Engineer: The target is acyl carrier protein from a Clostridiales bacterium.

Target sequence: MLDKITKVIRDYKEDPDIVITKDTTFAELELDSLATVELVMNLEDELGITIELDQNIKTVGDLIKILEK

Starting minibinder sequence: SRELEEFKRRLAEIFRRRVKKGRPEAIIEVLYVVKDRILEEFPDEIEEIKDYLFDSVREIFKKYGAPEETYRIVKRKMEDFFREVEREKALLQ

Backbone model:
């Protein structure tokens, strides 16, 4: 899962060298709340799934927890 | 302002993607994600944001042919959301 999220982040930021861990915050990536929503929607498209957005998502680990429910 | 115009445009495009994907109800999720930002960054432009987004939703639903029942439900939830925003703004004063 982390590898797939990393790919989507790298594509969104247009930076193939970003290193992502579960503790990486979206703030560290300079992503505002709208960019975070856009990123999640891109991930939904990549995985062919639905991701619930009404939670407070601050780290990549937070996103992984939602995906593993 | 440029920030306000960009915020409105990006939000409407997110709504468009949701409706196009057959998930018009997910518009409300997005509003609650950005609620605090509206209150903190655009407290004096809430009515402008509201009017813009209602117009956008009307045009988006018309374009993608979403069921009328779904449109009415989403509109009502958007009305509830903006009523909540105005109440919270008043409490901060």
């Amino acid at each position: 899962m982390l590898d797939k999220i990393t790919k989507v982040i790298r594509d969104y930021k247009e930076d193939p060298d970003i290193v992502i861990t579960k503790d990486t915050t979206f703030a560290e990536l300079e992503l505002d709340s709208l960019a975070t929503v856009e990123l999640v929607m891109n991930l939904e498209d990549e995985l062919g799934i639905t991701i619930e957005l009404d939670q407070n998502i601050k780290t990549v680990g937070d996103l992984i927890k939602i995906l593993e429910k | 302002s440029r920030e306000l115009e960009e915020f409105k445009r990006r939000l409407a495009e997110i709504f468009r993607r949701r409706v196009k994907k057959g998930r018009p109800e997910a518009i409300i999720e997005v509003l609650y994600v950005v609620k605090d930002r509206i209150l903190e960054e655009f407290p004096d432009e809430i009515e402008e944001i509201k009017d813009y987004l209602f117009d956008s939703v009307r045009e988006i639903f018309k374009k993608y042919g979403a069921p009328e029942e779904t449109y009415r439900i989403v509109k009502r939830k958007m009305e509830d959301f903006f009523r909540e925003v105005e109440r919270e703004k008043a409490l901060l004063q």

Analyst: All structures and binding outcomes here are computed predictions, not measurements.

Engineer: With the starting binder as the template, does R18Y+R23N make it less effective at binding?

Analyst: No, it is predicted to be more effective, and this mutant becomes the template. Binder R18 lies against target M41 and forms a salt bridge with target E44. Tyrosine keeps the M41 contact, hydrogen-bonds to E44 and reaches target L53. In the binder's loop, N23 gives up arginine's bridge to E44 and most of its contact with target T50, while binder K21 picks up E44. A ring with a polar tip plausibly suits this partly greasy, partly acidic patch, though the two replacements cannot be credited separately.

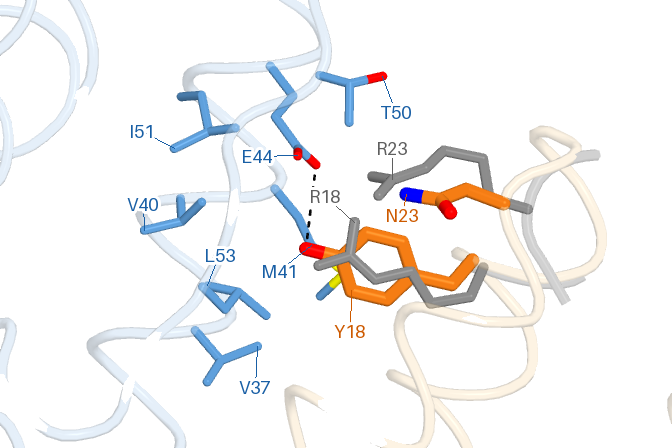
R18Y+R23N near target M41, E44, T50 and L53, with old side chains gray, new ones orange and target residues blue. Only one of the repeated predictions is pictured each time, with dashes for its possible hydrogen bonds; some don't hold up in repeat predictions, and the text doesn't count them.

Engineer: What does V30M do to target engagement?

Analyst: It probably weakens it. V30, in the binder's second helix, only grazes target V37 and L53, whereas methionine rests against target L34 and V37. The added contact does not explain the loss; perhaps the longer chain fits awkwardly between the helices.

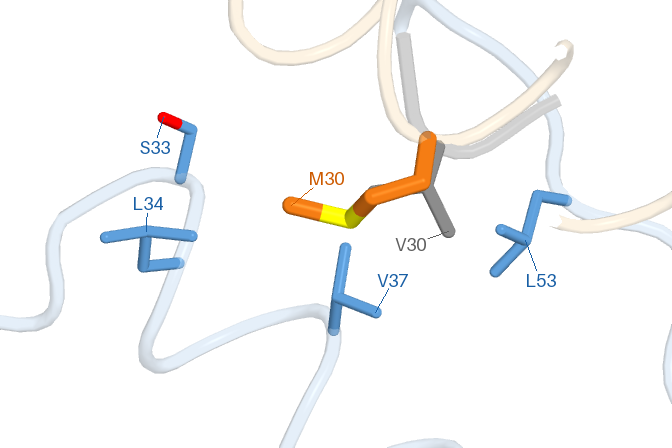
V30M beside target L34, V37 and L53.

Engineer: Up, down or flat: binding after F7R+R10S?

Analyst: Down, by prediction. In the binder's first helix, F7 and R10 both lie against target L34, and R10 pairs with target D32 and E38. R7 takes over the D32 bridge but leaves L34, and S10 keeps only the L34 contact. Losing the ring and the E38 bridge may outweigh the packing that binder L11, V30 and V34 gain.

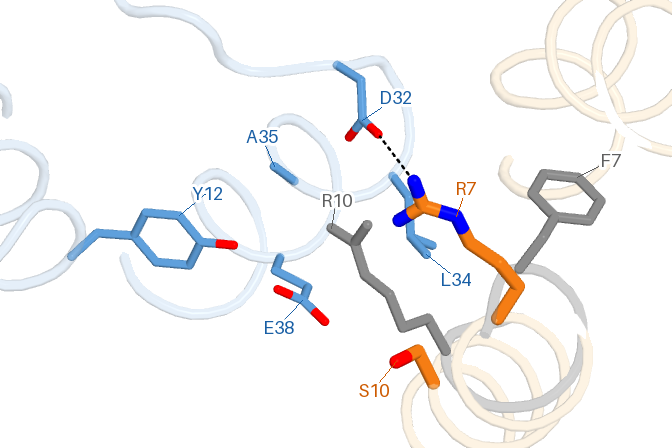
F7R+R10S near target D32, L34 and E38.

Engineer: Does the I14Y+Y32H mutant bind more or less avidly than the template?

Analyst: Less avidly, the prediction says. Binder I14 sits amid target L34, V37, E38 and M41. Tyrosine keeps all four and adds hydrogen bonds to E38 and the L34 backbone. Binder position 32 just brushes target Q55 either way. These contacts offer no clear reason, although a bulky ring might strain so central a site.

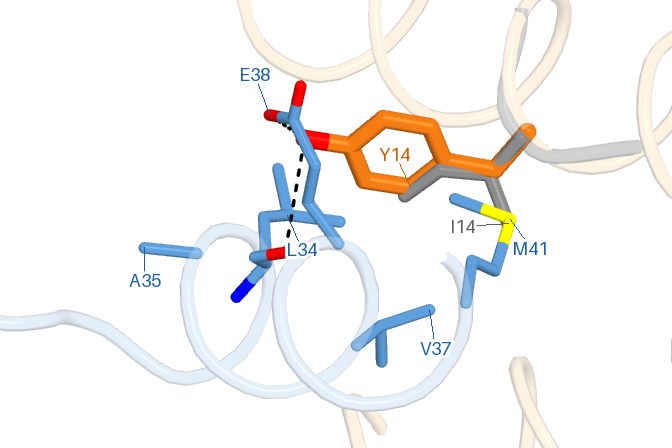
I14Y among target L34, V37, E38 and M41.

Engineer: Is the binder less effective with L11F+Y18F?

Analyst: Yes, it is expected to bind less well. Binder position 11 makes little contact with target L34 as either residue. F18 still meets target M41 and L53, but without the hydroxyl it loses the hydrogen bond and its packing against target E44. That is a likely cost, though F11 could contribute too.

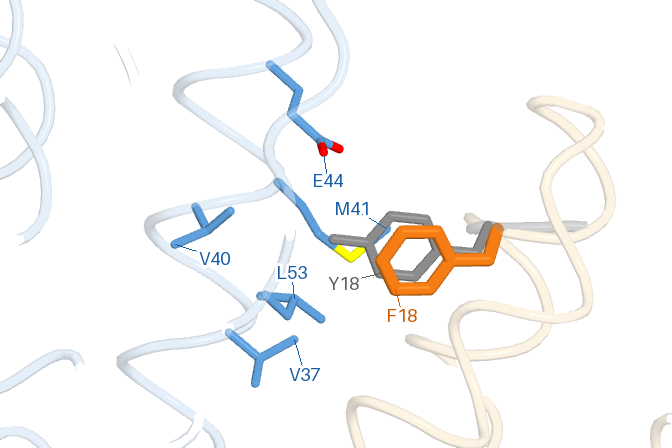
Y18F beside target M41, E44 and L53.

Engineer: Predict the consequence of E29I+Y32Q for engagement.

Analyst: Probably weaker engagement. Binder E29 both leans on target L53 and hydrogen-bonds to its backbone. Isoleucine keeps the packing, but its hydrocarbon side chain cannot make that bond. Binder Q32 sits more closely against target Q55 than tyrosine does, apparently without compensating.

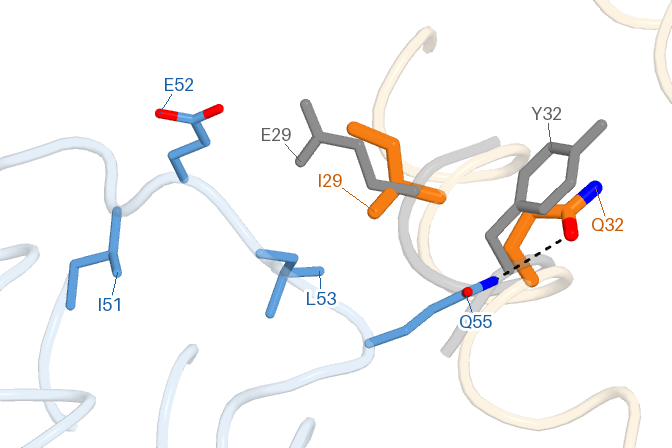
E29I+Y32Q near target L53 and Q55.

Engineer: Does binding go up, go down or stay flat after E29L+V33L?

Analyst: It is predicted to go down. Binder L29 also keeps the packing on target L53 and loses the backbone bond. Binder V33 lightly touches target S33, V37, L53, D54 and Q55, while leucine settles against Q55 alone. Either replacement could be responsible, but the same missing bond now accompanies two losses.

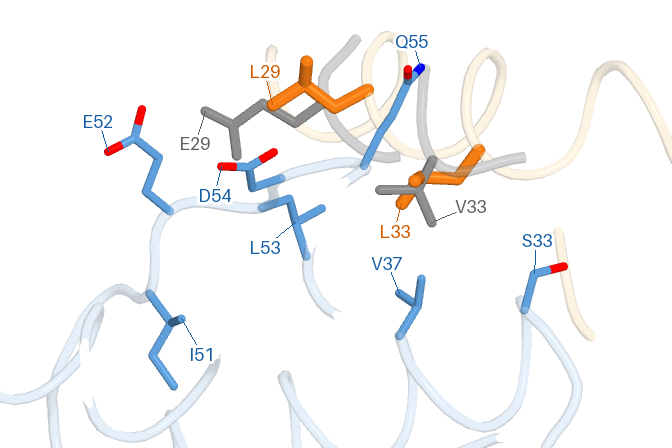
E29L+V33L near target V37, L53 and Q55.

Engineer: Is the V33N mutant more or less avid than the template?

Analyst: Less avid, as modelled. Asparagine turns the binder valine's light touches into firmer contact with target V37 and Q55, and binder V30 also closes on V37. No hydrogen bond appears, so the cost may come from covering a polar amide without giving it a partner.

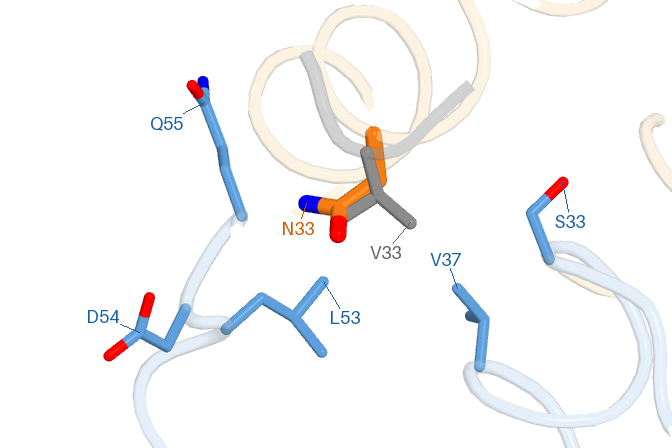
V33N beside target V37, L53 and Q55.

Engineer: Does R10Y render the binder less effective?

Analyst: Yes, predicted binding weakens. Binder Y10 stays against target L34 and both touches and hydrogen-bonds to target E38, but arginine's salt bridges to E38 and target D32 are gone. Binder R17 picks up E38, while binder I14 loses contact with it. A neutral ring seems a poor substitute for a positive charge beside these acids.

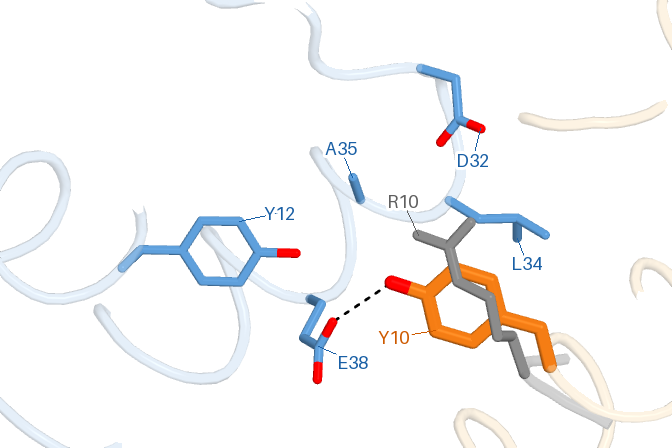
R10Y near target D32, L34 and E38.

Engineer: What should Y18W do to engagement?

Analyst: Probably weaken it. Tryptophan keeps the binder tyrosine's packing against target M41, E44 and L53 and adds target V37, but loses the hydrogen bond to E44. Since this replacement comes alone, it suggests that a well-placed hydroxyl is worth more here than a larger ring.

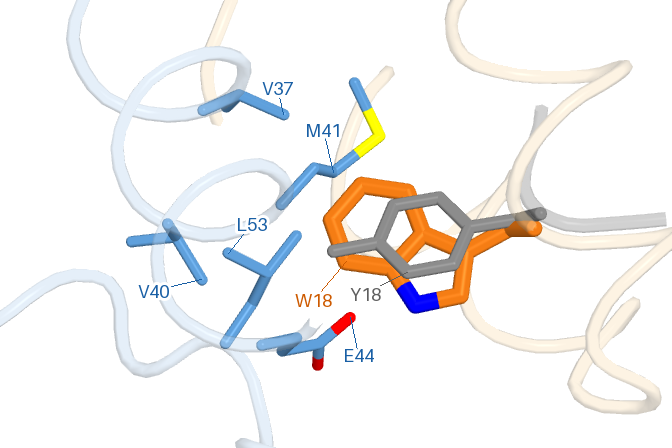
Y18W among target V37, M41, E44 and L53.

Engineer: Binding after Y18Q+E29K: up, down or flat?

Analyst: The prediction is down. Binder Q18 preserves the hydrogen bond to target E44 and the contact with target M41, but lacks the ring's packing against E44 and target L53. Binder K29 loses the bond to the L53 backbone and hardly reaches that residue. Both replacements thus loosen the hold on L53, which a new backbone hydrogen bond between binder Y32 and target Q55 apparently cannot offset.

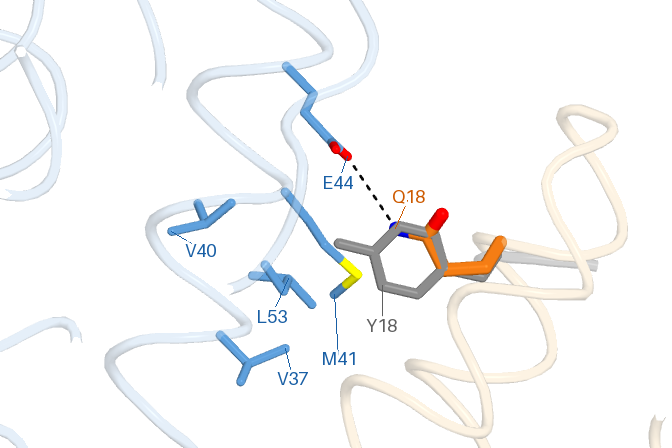
Y18Q beside target M41, E44 and L53.

Engineer: Would the Y18D+K21N mutant bind more or less avidly than the template?

Analyst: Far less avidly, by prediction. Binder D18 loses tyrosine's contacts except for a faint touch on target M41. Binder K21 bridges target E44 and D45, whereas asparagine merely skims D45. Binder R10 also loses target D32. Removing a ring and a positive charge while adding an acid near two target acids probably accounts for the large drop.

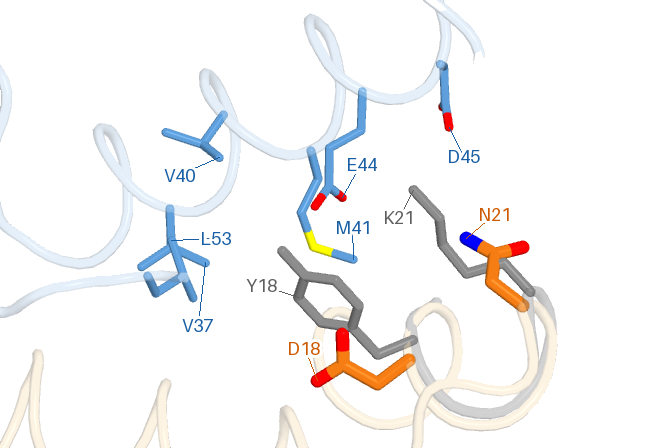
Y18D+K21N near target M41, E44 and D45.

Engineer: Does R37Q make the binder less effective?

Analyst: No, it is predicted to be more effective, so R37Q joins R18Y+R23N in the template. Binder R37, in the second helix, forms a salt bridge with target D32. Glutamine instead rests on D32 and hydrogen-bonds to both it and the backbone of target L34. Binder R10 loses its own D32 bridge, but binder L11, V30 and V34 gain packing on target L34, V37 and S33, respectively. Those three contacts also appear in the F7R+R10S mutant, so the amide's close fit is the likelier explanation.

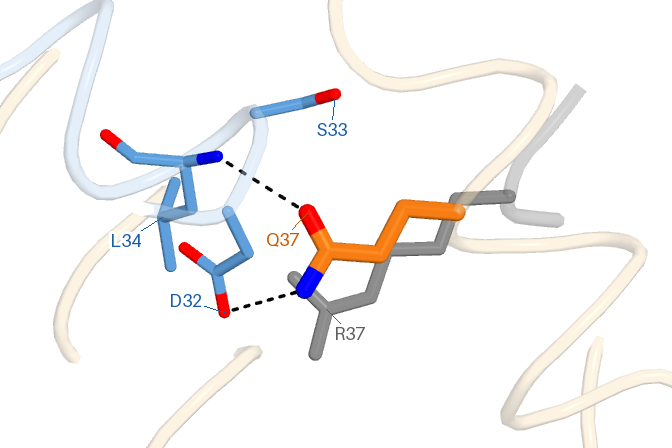
R37Q beside target D32, S33 and L34.

Engineer: Predict how V30Q affects engagement.

Analyst: It probably weakens it. Binder position 30 lies against target V37 as either residue. Binder R10 gains packing on target E38, but binder E29 loses its packing on target L53. As with methionine, a longer side chain seems to suit this spot less well than compact valine.

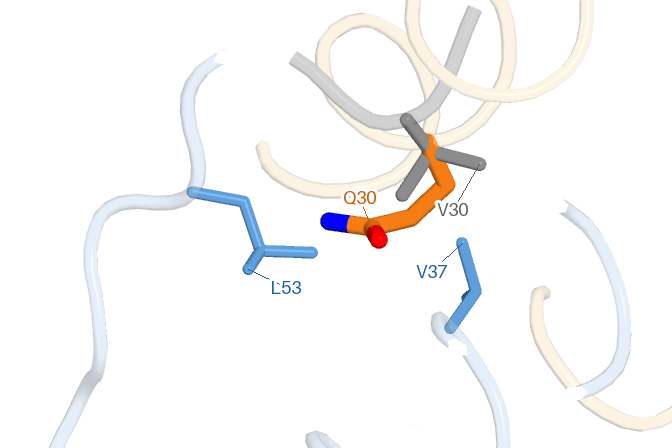
V30Q beside target V37 and L53.

Engineer: Up, down or flat after E29Q+Q37E?

Analyst: Computed binding goes down. Binder Q29 stays against target L53 but loses the backbone bond, despite being polar. Binder E37 trades glutamine's bonds to target D32 and the L34 backbone for one to target S33, and puts a negative charge near D32. Binder R10 regains D32, and binder E41 is no longer close to that acid, but the lost bonds and new repulsion probably count for more.

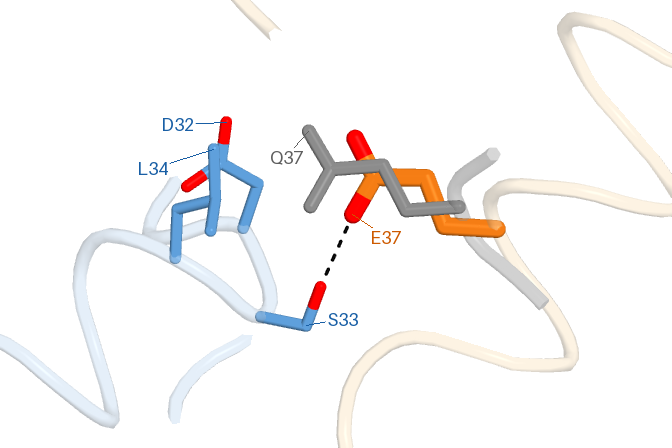
Q37E beside target D32, S33 and L34.

Engineer: Is the Y32M mutant more or less avid than the template?

Analyst: About equally avid, as predicted, so the template stays. Binder position 32 has only a glancing contact with target Q55 as either residue, which suggests that its ring contributes little to the interface.

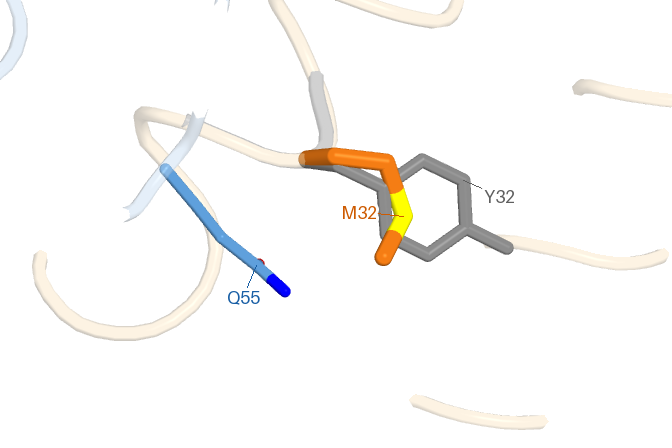
Y32M near target Q55.

Engineer: Does F7Y leave the binder less effective?

Analyst: No, it is expected to be about equally effective, and the template keeps F7. Either ring lies against target L34, and the added hydroxyl makes no bond to the target. Binder Q37 gains contact with target S33, with no evident benefit.

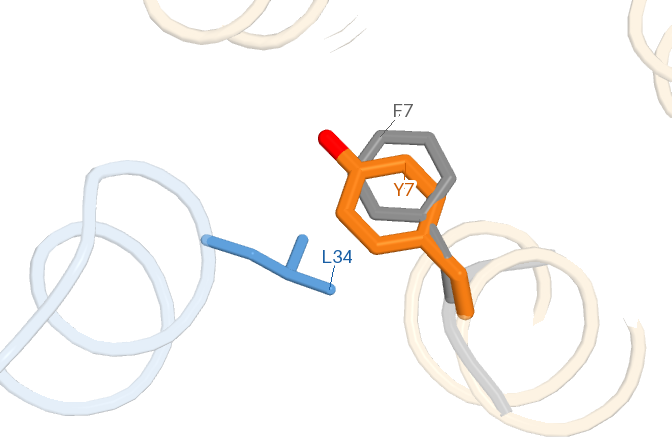
F7Y beside target L34.

Engineer: What is the consequence of L11F+Q37N for engagement?

Analyst: Probably weaker engagement. Binder F11 lies against target L34 just as leucine does. Binder N37, one carbon shorter than glutamine, bonds to target S33 and loses the hold on target D32 and the L34 backbone, although binder R10 regains D32. Shorter reach is a plausible cause, but L11F is never tested alone and may share the blame.

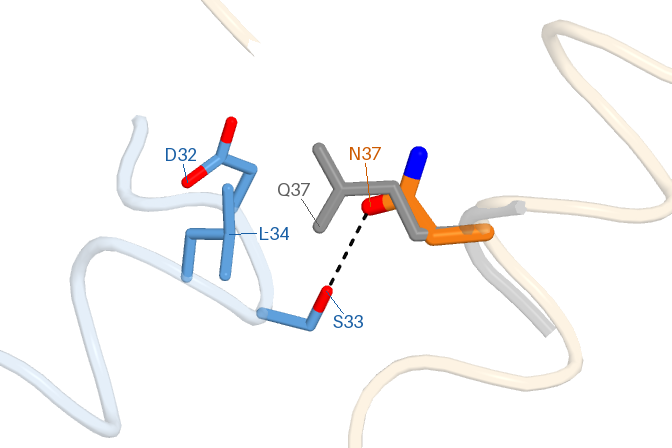
Q37N beside target D32, S33 and L34.

Engineer: Which design is best overall?

Analyst: The template carrying R18Y+R23N+R37Q. It is predicted to bind far better than the starting design, and its modelled interface is a confident one.

Final sequence: SRELEEFKRRLAEIFRRYVKKGNPEAIIEVLYVVKDQILEEFPDEIEEIKDYLFDSVREIFKKYGAPEETYRIVKRKMEDFFREVEREKALLQ

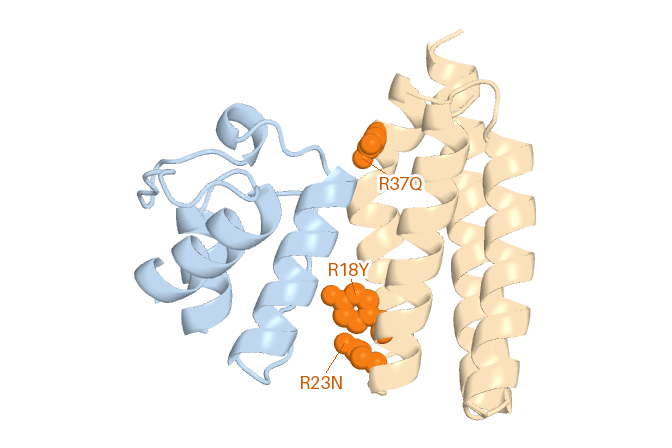
The whole final complex, with the target pale blue, the binder pale orange and the side chains that differ from the start as orange spheres.

Engineer: What does this target want from a binder?

Analyst: The predictions favor nonpolar cover for the target's L34, V37 and M41, with well-placed polar groups around it. On the binder, that means an aromatic ring at 7, L11 and I14 along the first helix, and compact valines at 30, 33 and 34 on the second. Binder R10 pairs with target E38, and binder R17 and K21 serve the acidic patch of target E44 and D45.

Three binder positions appear to need a precise hydrogen bond along with their packing. Tyrosine at 18 covers target M41 and bonds to E44. Glutamate at 29 holds the backbone of target L53, though its replacements all come paired with others. Glutamine at 37 reaches target D32 and the L34 backbone, and is predicted to do better than arginine with its salt bridge. Binder position 32 accepts tyrosine or methionine alike.

The predictions argue against acids at binder positions 18 and 37, removing the positive charge at 10 or 21, longer side chains at 30 and an unpartnered amide at 33. They also argue against adding bulk just to gain contact, especially when it costs one of those hydrogen bonds.